Researcher: This site on a Glycomyces anti-anti-sigma factor mixes greasy helical surface with charged side chains. How can a nanobody cover the first without stranding the second away from water?
The target is: MTAEPAVDTWPLRIEECECHAGGIAIFGEIDLNGHAQWEHALRLSIGITRETHVHLAGLRFIDVRGVAMLVNIADELSGGKRVVVHDAPPGLHRVMEVLWSDSGAAIEIEGRQ
The starting nanobody, numbered sequentially rather than by an antibody scheme, is: QVQLVESGGGLVQAGGSLRLSCAASGRTDSIVAYGWFRQAPGKERESVAAIIVDDGMTHYADSVKGRFTISRDNSKNTVYLQMNSLKPEDTAVYYCAAVTLERYDEDPEEAYWGQGTQVTVSS

Folding the sequences together gives this model.
Amino acid sequence: MTAEPAVDTWPLRIEECECHAGGIAIFGEIDLNGHAQWEHALRLSIGITRETHVHLAGLRFIDVRGVAMLVNIADELSGGKRVVVHDAPPGLHRVMEVLWSDSGAAIEIEGRQ
Amino acid sequence: QVQLVESGGGLVQAGGSLRLSCAASGRTDSIVAYGWFRQAPGKERESVAAIIVDDGMTHYADSVKGRFTISRDNSKNTVYLQMNSLKPEDTAVYYCAAVTLERYDEDPEEAYWGQGTQVTVSS
């Protein structure tokens, strides 16, 4: 399989954050090539603690499917558990309000700046 | 630009079924997701169901899981909401929404809404 274009790609990188136990920090892009890695990281992180912290300051792009994965996994939460999203890109909240307004109870969005 | 037109609403008795349609026109090749919303009098608009165009991933509100099905015809720019086992609390104006553009961090997502179709479920 040819790797095109390889030089200008920003591979998805997901790391544990140092600021919150069990939190994750996201770097690069969540698109077709990153969806499996994104879903896996979310499944491992969300619901382990009462609040799961997701840091998006390093995220350059997320497609609508990436947002849907976050919402669907967060919707499986119970018992007052929730996801706190830090440094969300400006459009993320709008997409969630347009498509998944009832999921806001399990997800708290804190925008960039 | 995208235009959305809902149809299929009406009056139905509890336990009945309706199928809503949402026909998209204009720049439909840029649509990445569709959603159905509803708004009852005196209540906030709430999501009902959503579908992602490229792989068909869906999401449903808890209040409609198992009763409603969102689907899309790949050969048409049309999304459907099959509503079964209808209850009086499903009474609302139902809106179709579409989201265009794939990037959120540089280009804001554009969202388009239909005018809505009334669904009334009598007891």

Modeller: It needs to match both shape and charge. All structures and outcomes here are computed, not measured.

Researcher: The nanobody's Y104, in CDR3, rests on target I62, P89 and G91. Does Y104S outperform the starting design?

Modeller: No, they are predicted to perform alike. Serine keeps no steady contact, and binder W113 leaves target V98. The ring appears dispensable.

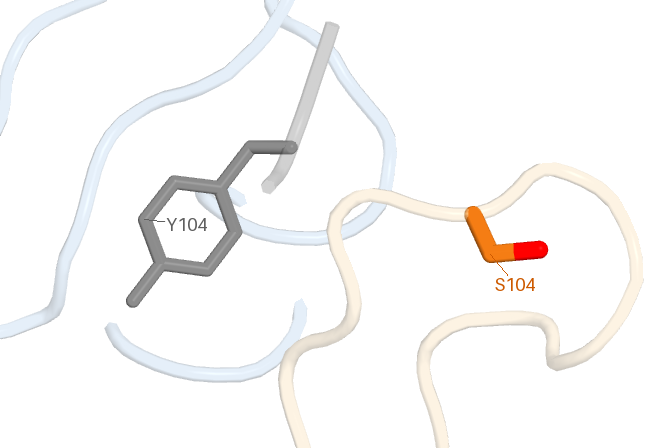
Y104S, with the old side chain gray and the new orange; target residues would be blue, but none is close enough to draw. Dashes in these pictures mark polar contacts in a single prediction; some don't hold up in repeat predictions, and the text doesn't count them.

Researcher: G35 in CDR1 grazes target L99. Would G35Q make the binder better?

Modeller: Probably not; it looks far worse. No reliable pose emerges, perhaps because a long polar side chain crowds a hydrophobic spot.

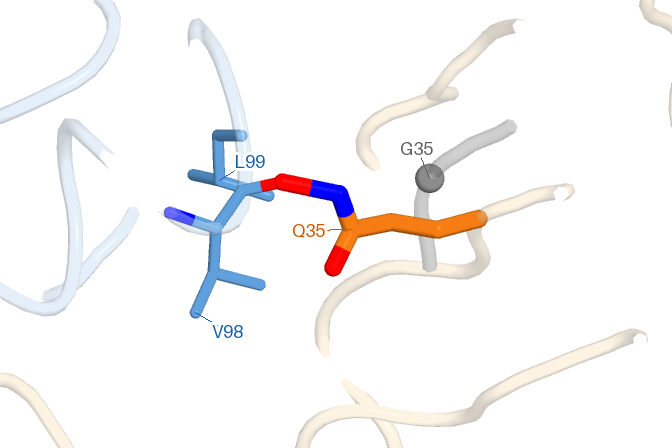
G35Q beside target V98 and L99.

Researcher: H59 in CDR2 touches target V71, D75 and W100, hydrogen-bonding to D75. Evaluate H59Y.

Modeller: It probably underperforms the current lead. Its placement is uncertain; tyrosine may be too long to preserve that bond.

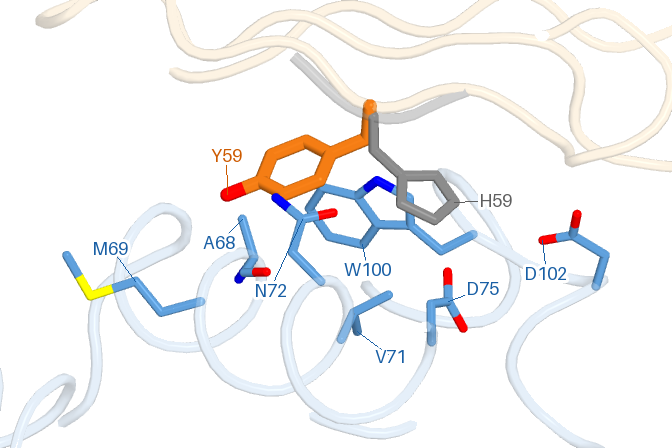
H59Y laid onto the earlier pose, near target V71, D75 and W100.

Researcher: V99 in CDR3 sits against target V98 and L99. Is V99W predicted to bind better?

Modeller: No, far worse, with no dependable pose. The indole probably overfills the space.

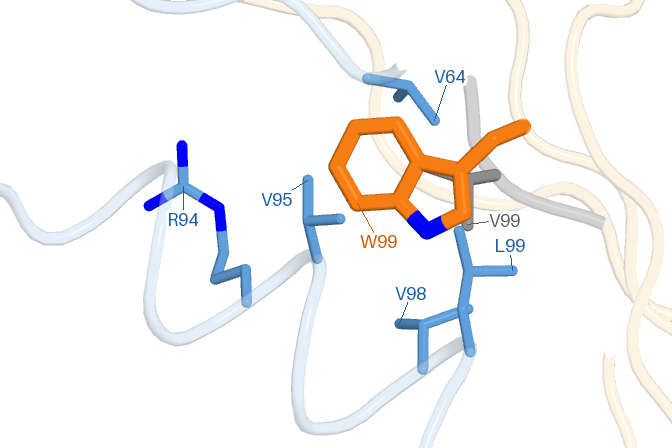
V99W with target V95, V98 and L99.

Researcher: A111 in CDR3 meets target V98. Does A111Y bind more tightly?

Modeller: No, less tightly, by prediction. The docking is unresolved; a ring may not fit where a methyl does.

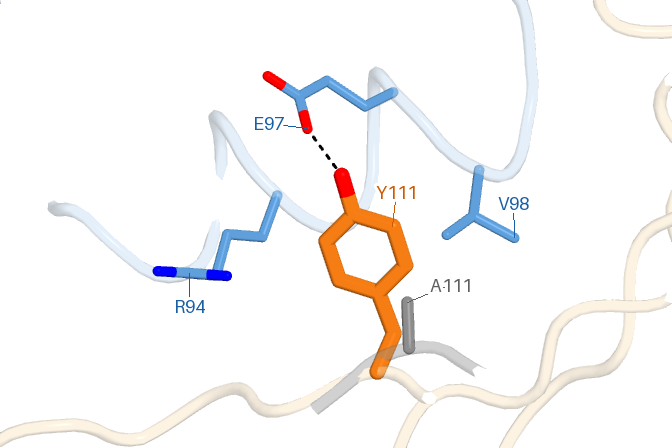
A111Y near target R94, E97 and V98.

Researcher: R103 in CDR3 forms a salt bridge with target E29 and leans on F61. What affinity change is expected for R103Y?

Modeller: None to speak of. Tyrosine only brushes target R94, so the lost bridge seems to contribute little from this position.

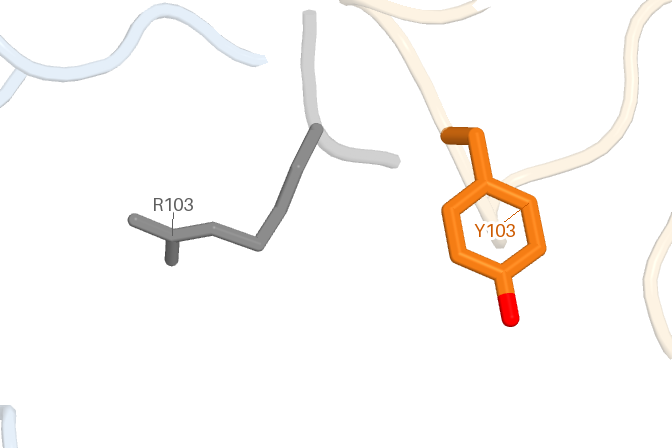
R103Y, with the old binder laid onto the new pose and no target residue close enough to draw.

Researcher: A97, at the base of CDR3, just reaches target V98. Does A97F outperform the current lead?

Modeller: No, it is predicted to underperform, without a convincing pose. Light contact need not mean there is room for a ring.

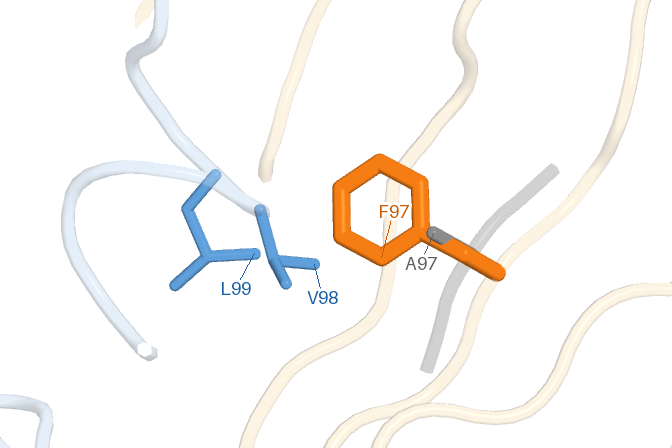
A97F beside target V98 and L99.

Researcher: D54 in CDR2 skims target R65. Would D54E improve the binder?

Modeller: Probably, yes, and it becomes the current lead. Binder I52 gains contact with target R65, but the glutamate lies near the like-charged target D63. Its own contacts do not explain the gain.

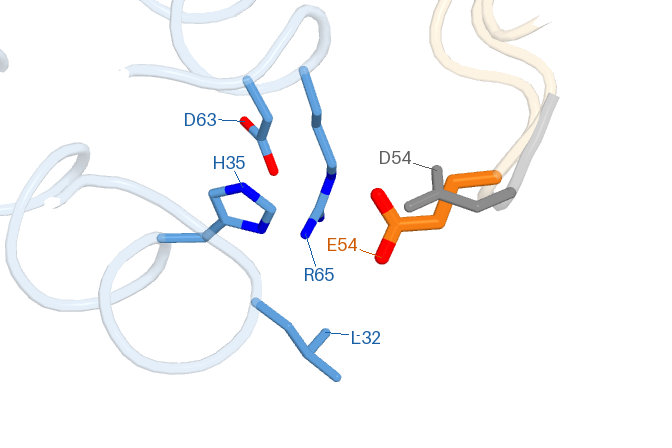
D54E with target D63 and R65.

Researcher: Evaluate A111E, replacing the alanine that touches target V98.

Modeller: It probably underperforms, and no clear pose forms. With tyrosine also unfavorable, size may be the shared problem, compounded here by charge against a hydrophobic residue.

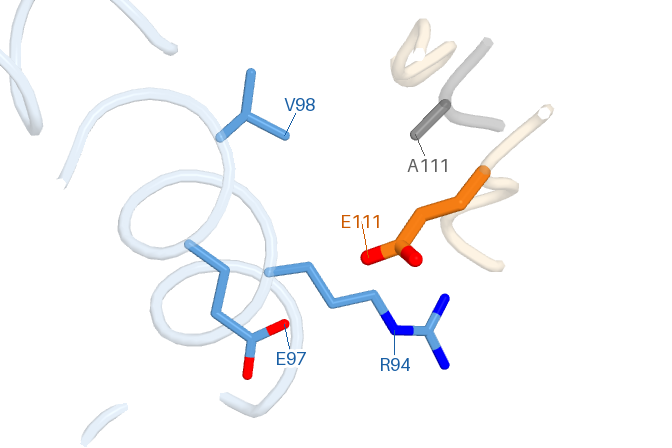
A111E near target R94, E97 and V98.

Researcher: The backbone of T58 in CDR2 hydrogen-bonds to target N72. Is T58Y predicted to be the better binder?

Modeller: No, predicted worse. Tyrosine makes no lasting contact, binder I52 leaves target R65, and binder H59 loses its bond to target D75. The replacement may shift this stretch of CDR2.

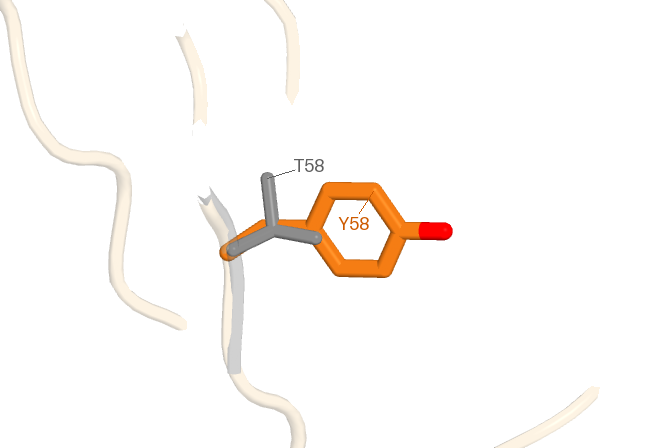
T58Y, with no target residue close enough to draw.

Researcher: I52 in CDR2 nestles among target V64, R65, A68 and W100. Does I52Y bind more tightly?

Modeller: No, it is expected to bind far less tightly. No trustworthy pose appears, suggesting that this niche is shaped for something more compact.

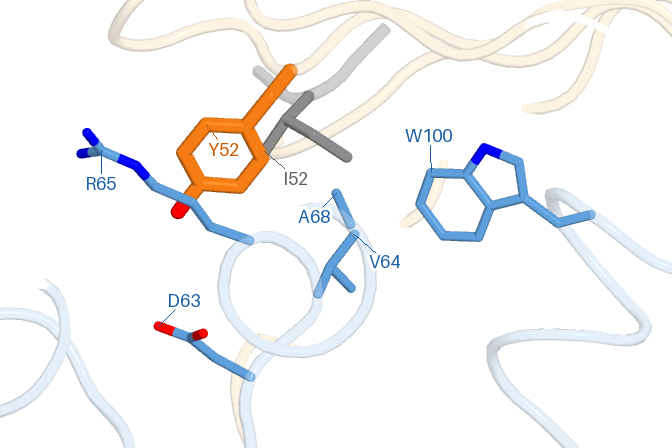
I52Y among target V64, R65, A68 and W100.

Researcher: Binder H59 now touches target V71 and N72 and hydrogen-bonds to D75 and W100. What affinity change is expected for H59Q?

Modeller: A large decrease, with the pose in doubt. Glutamine and tyrosine can both hydrogen-bond, so histidine's particular geometry probably matters.

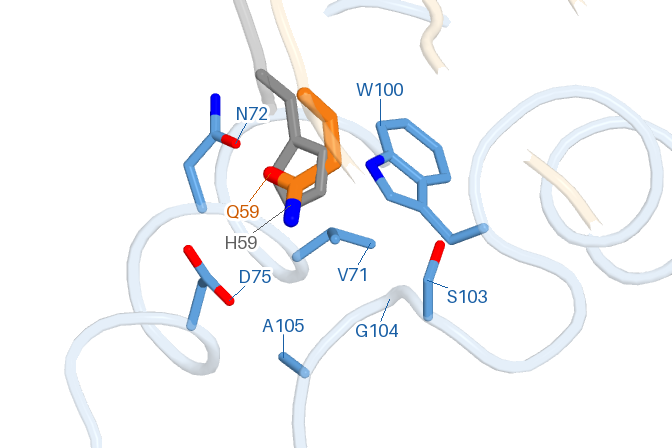
H59Q near target V71, N72, D75 and W100.

Researcher: In the current lead, Y104 only grazes target R60 and F61. Does Y104R outperform it?

Modeller: Yes, by a large predicted margin, and it is carried forward. Arginine lies against target F61 and forms salt bridges with E29 and D31. Framework S47 trades contact with target W100 for a hydrogen bond to the L99 backbone. The likely benefit is a long cation reaching an acidic pair, which neither tyrosine nor serine offers.

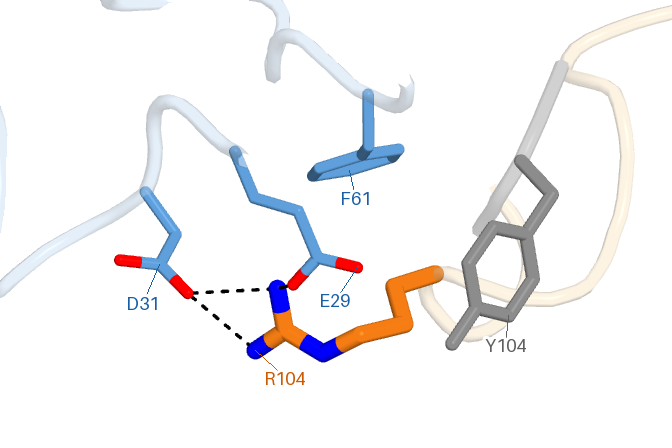
Y104R, with the old binder laid onto the new pose, beside target E29, D31 and F61.

Researcher: Binder V99 still rests on target V98 and L99. Would V99I make the binder better?

Modeller: Probably not; it looks worse. Isoleucine also reaches target V95, but binder S47 loses its bond to target L99. As with tryptophan, extra bulk may disturb a snug fit.

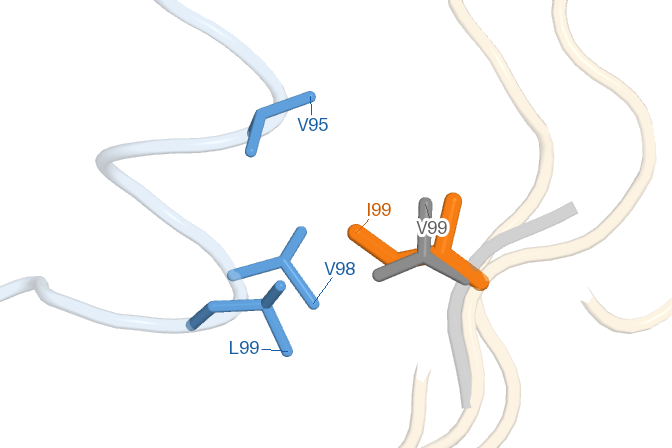
V99I against target V95, V98 and L99.

Researcher: Binder I52 currently contacts target V64, R65 and A68. Evaluate I52M.

Modeller: It probably underperforms badly. Methionine swaps target R65 for W100, and binder M57 leaves target M69. Binder S47 rearranges its contacts and E109 gains target V95, evidently without compensating. Alongside the tyrosine result, this suggests that isoleucine's compact, branched shape matters.

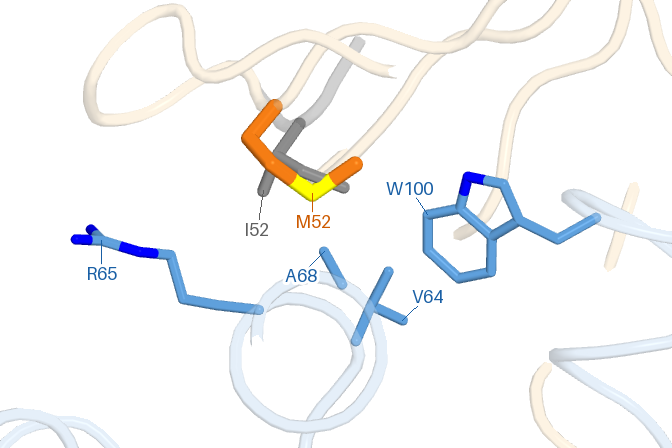
I52M among target V64, R65, A68 and W100.

Researcher: E109 in CDR3 scarcely reaches target R94. Is E109Y predicted to bind better?

Modeller: Yes, predicted better, and it is kept. Tyrosine lies against target V64, G91 and V95 and hydrogen-bonds to the backbone of I62 and V64, while its own backbone bonds to R94. Binder L101 and D107 gain target F61 and P90 respectively, though binder H59 leaves target N72. The ring probably covers hydrophobic surface while its hydroxyl satisfies backbone groups.

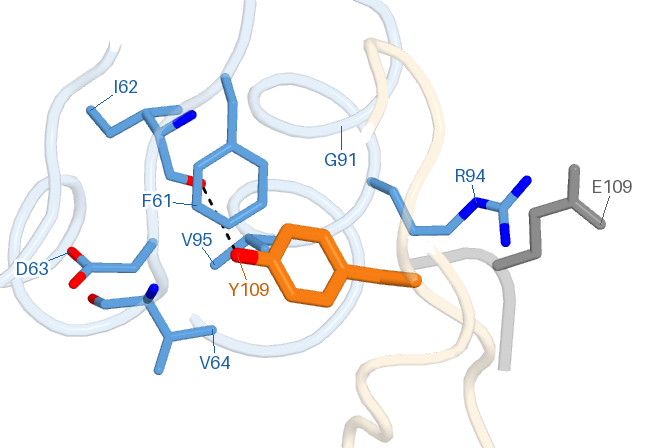
E109Y with target I62, V64, G91, R94 and V95.

Researcher: Which design comes out best overall?

Modeller: D54E+Y104R+E109Y, predicted to bind far better than the start, with a confidently modelled interface.
Its sequence is: QVQLVESGGGLVQAGGSLRLSCAASGRTDSIVAYGWFRQAPGKERESVAAIIVEDGMTHYADSVKGRFTISRDNSKNTVYLQMNSLKPEDTAVYYCAAVTLERRDEDPYEAYWGQGTQVTVSS

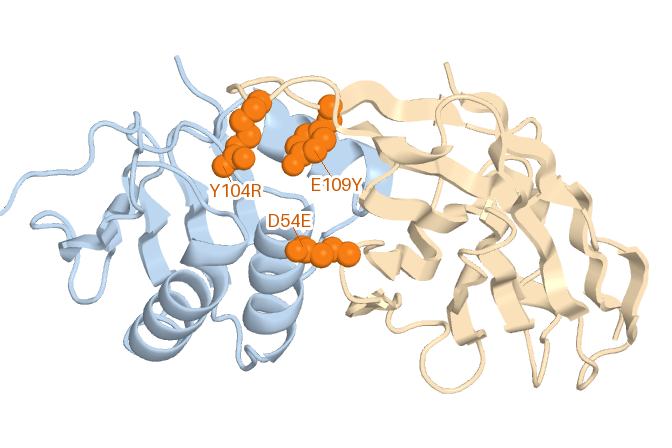
The final complex, target pale blue and binder pale orange, with side chains that differ from the start as orange spheres.

Researcher: What does this target want from a binder?

Modeller: The predictions favor compact side chains against its hydrophobic helices: binder I52 against target V64 and A68, and binder V99 and A111 by target V98, with G35 and A97 staying small. They favor binder H59 between target D75 and W100, with T58 preserved beside it. In CDR3, they favor arginine at 104 for target E29 and D31, and tyrosine at 109 for combined packing and backbone bonding. In CDR2, glutamate at 54 is preferred for unclear reasons, next to D55's salt bridge with target R65. They discourage enlarging residues that already fit, even by one carbon, and exchanging the isoleucine or histidine for something merely similar.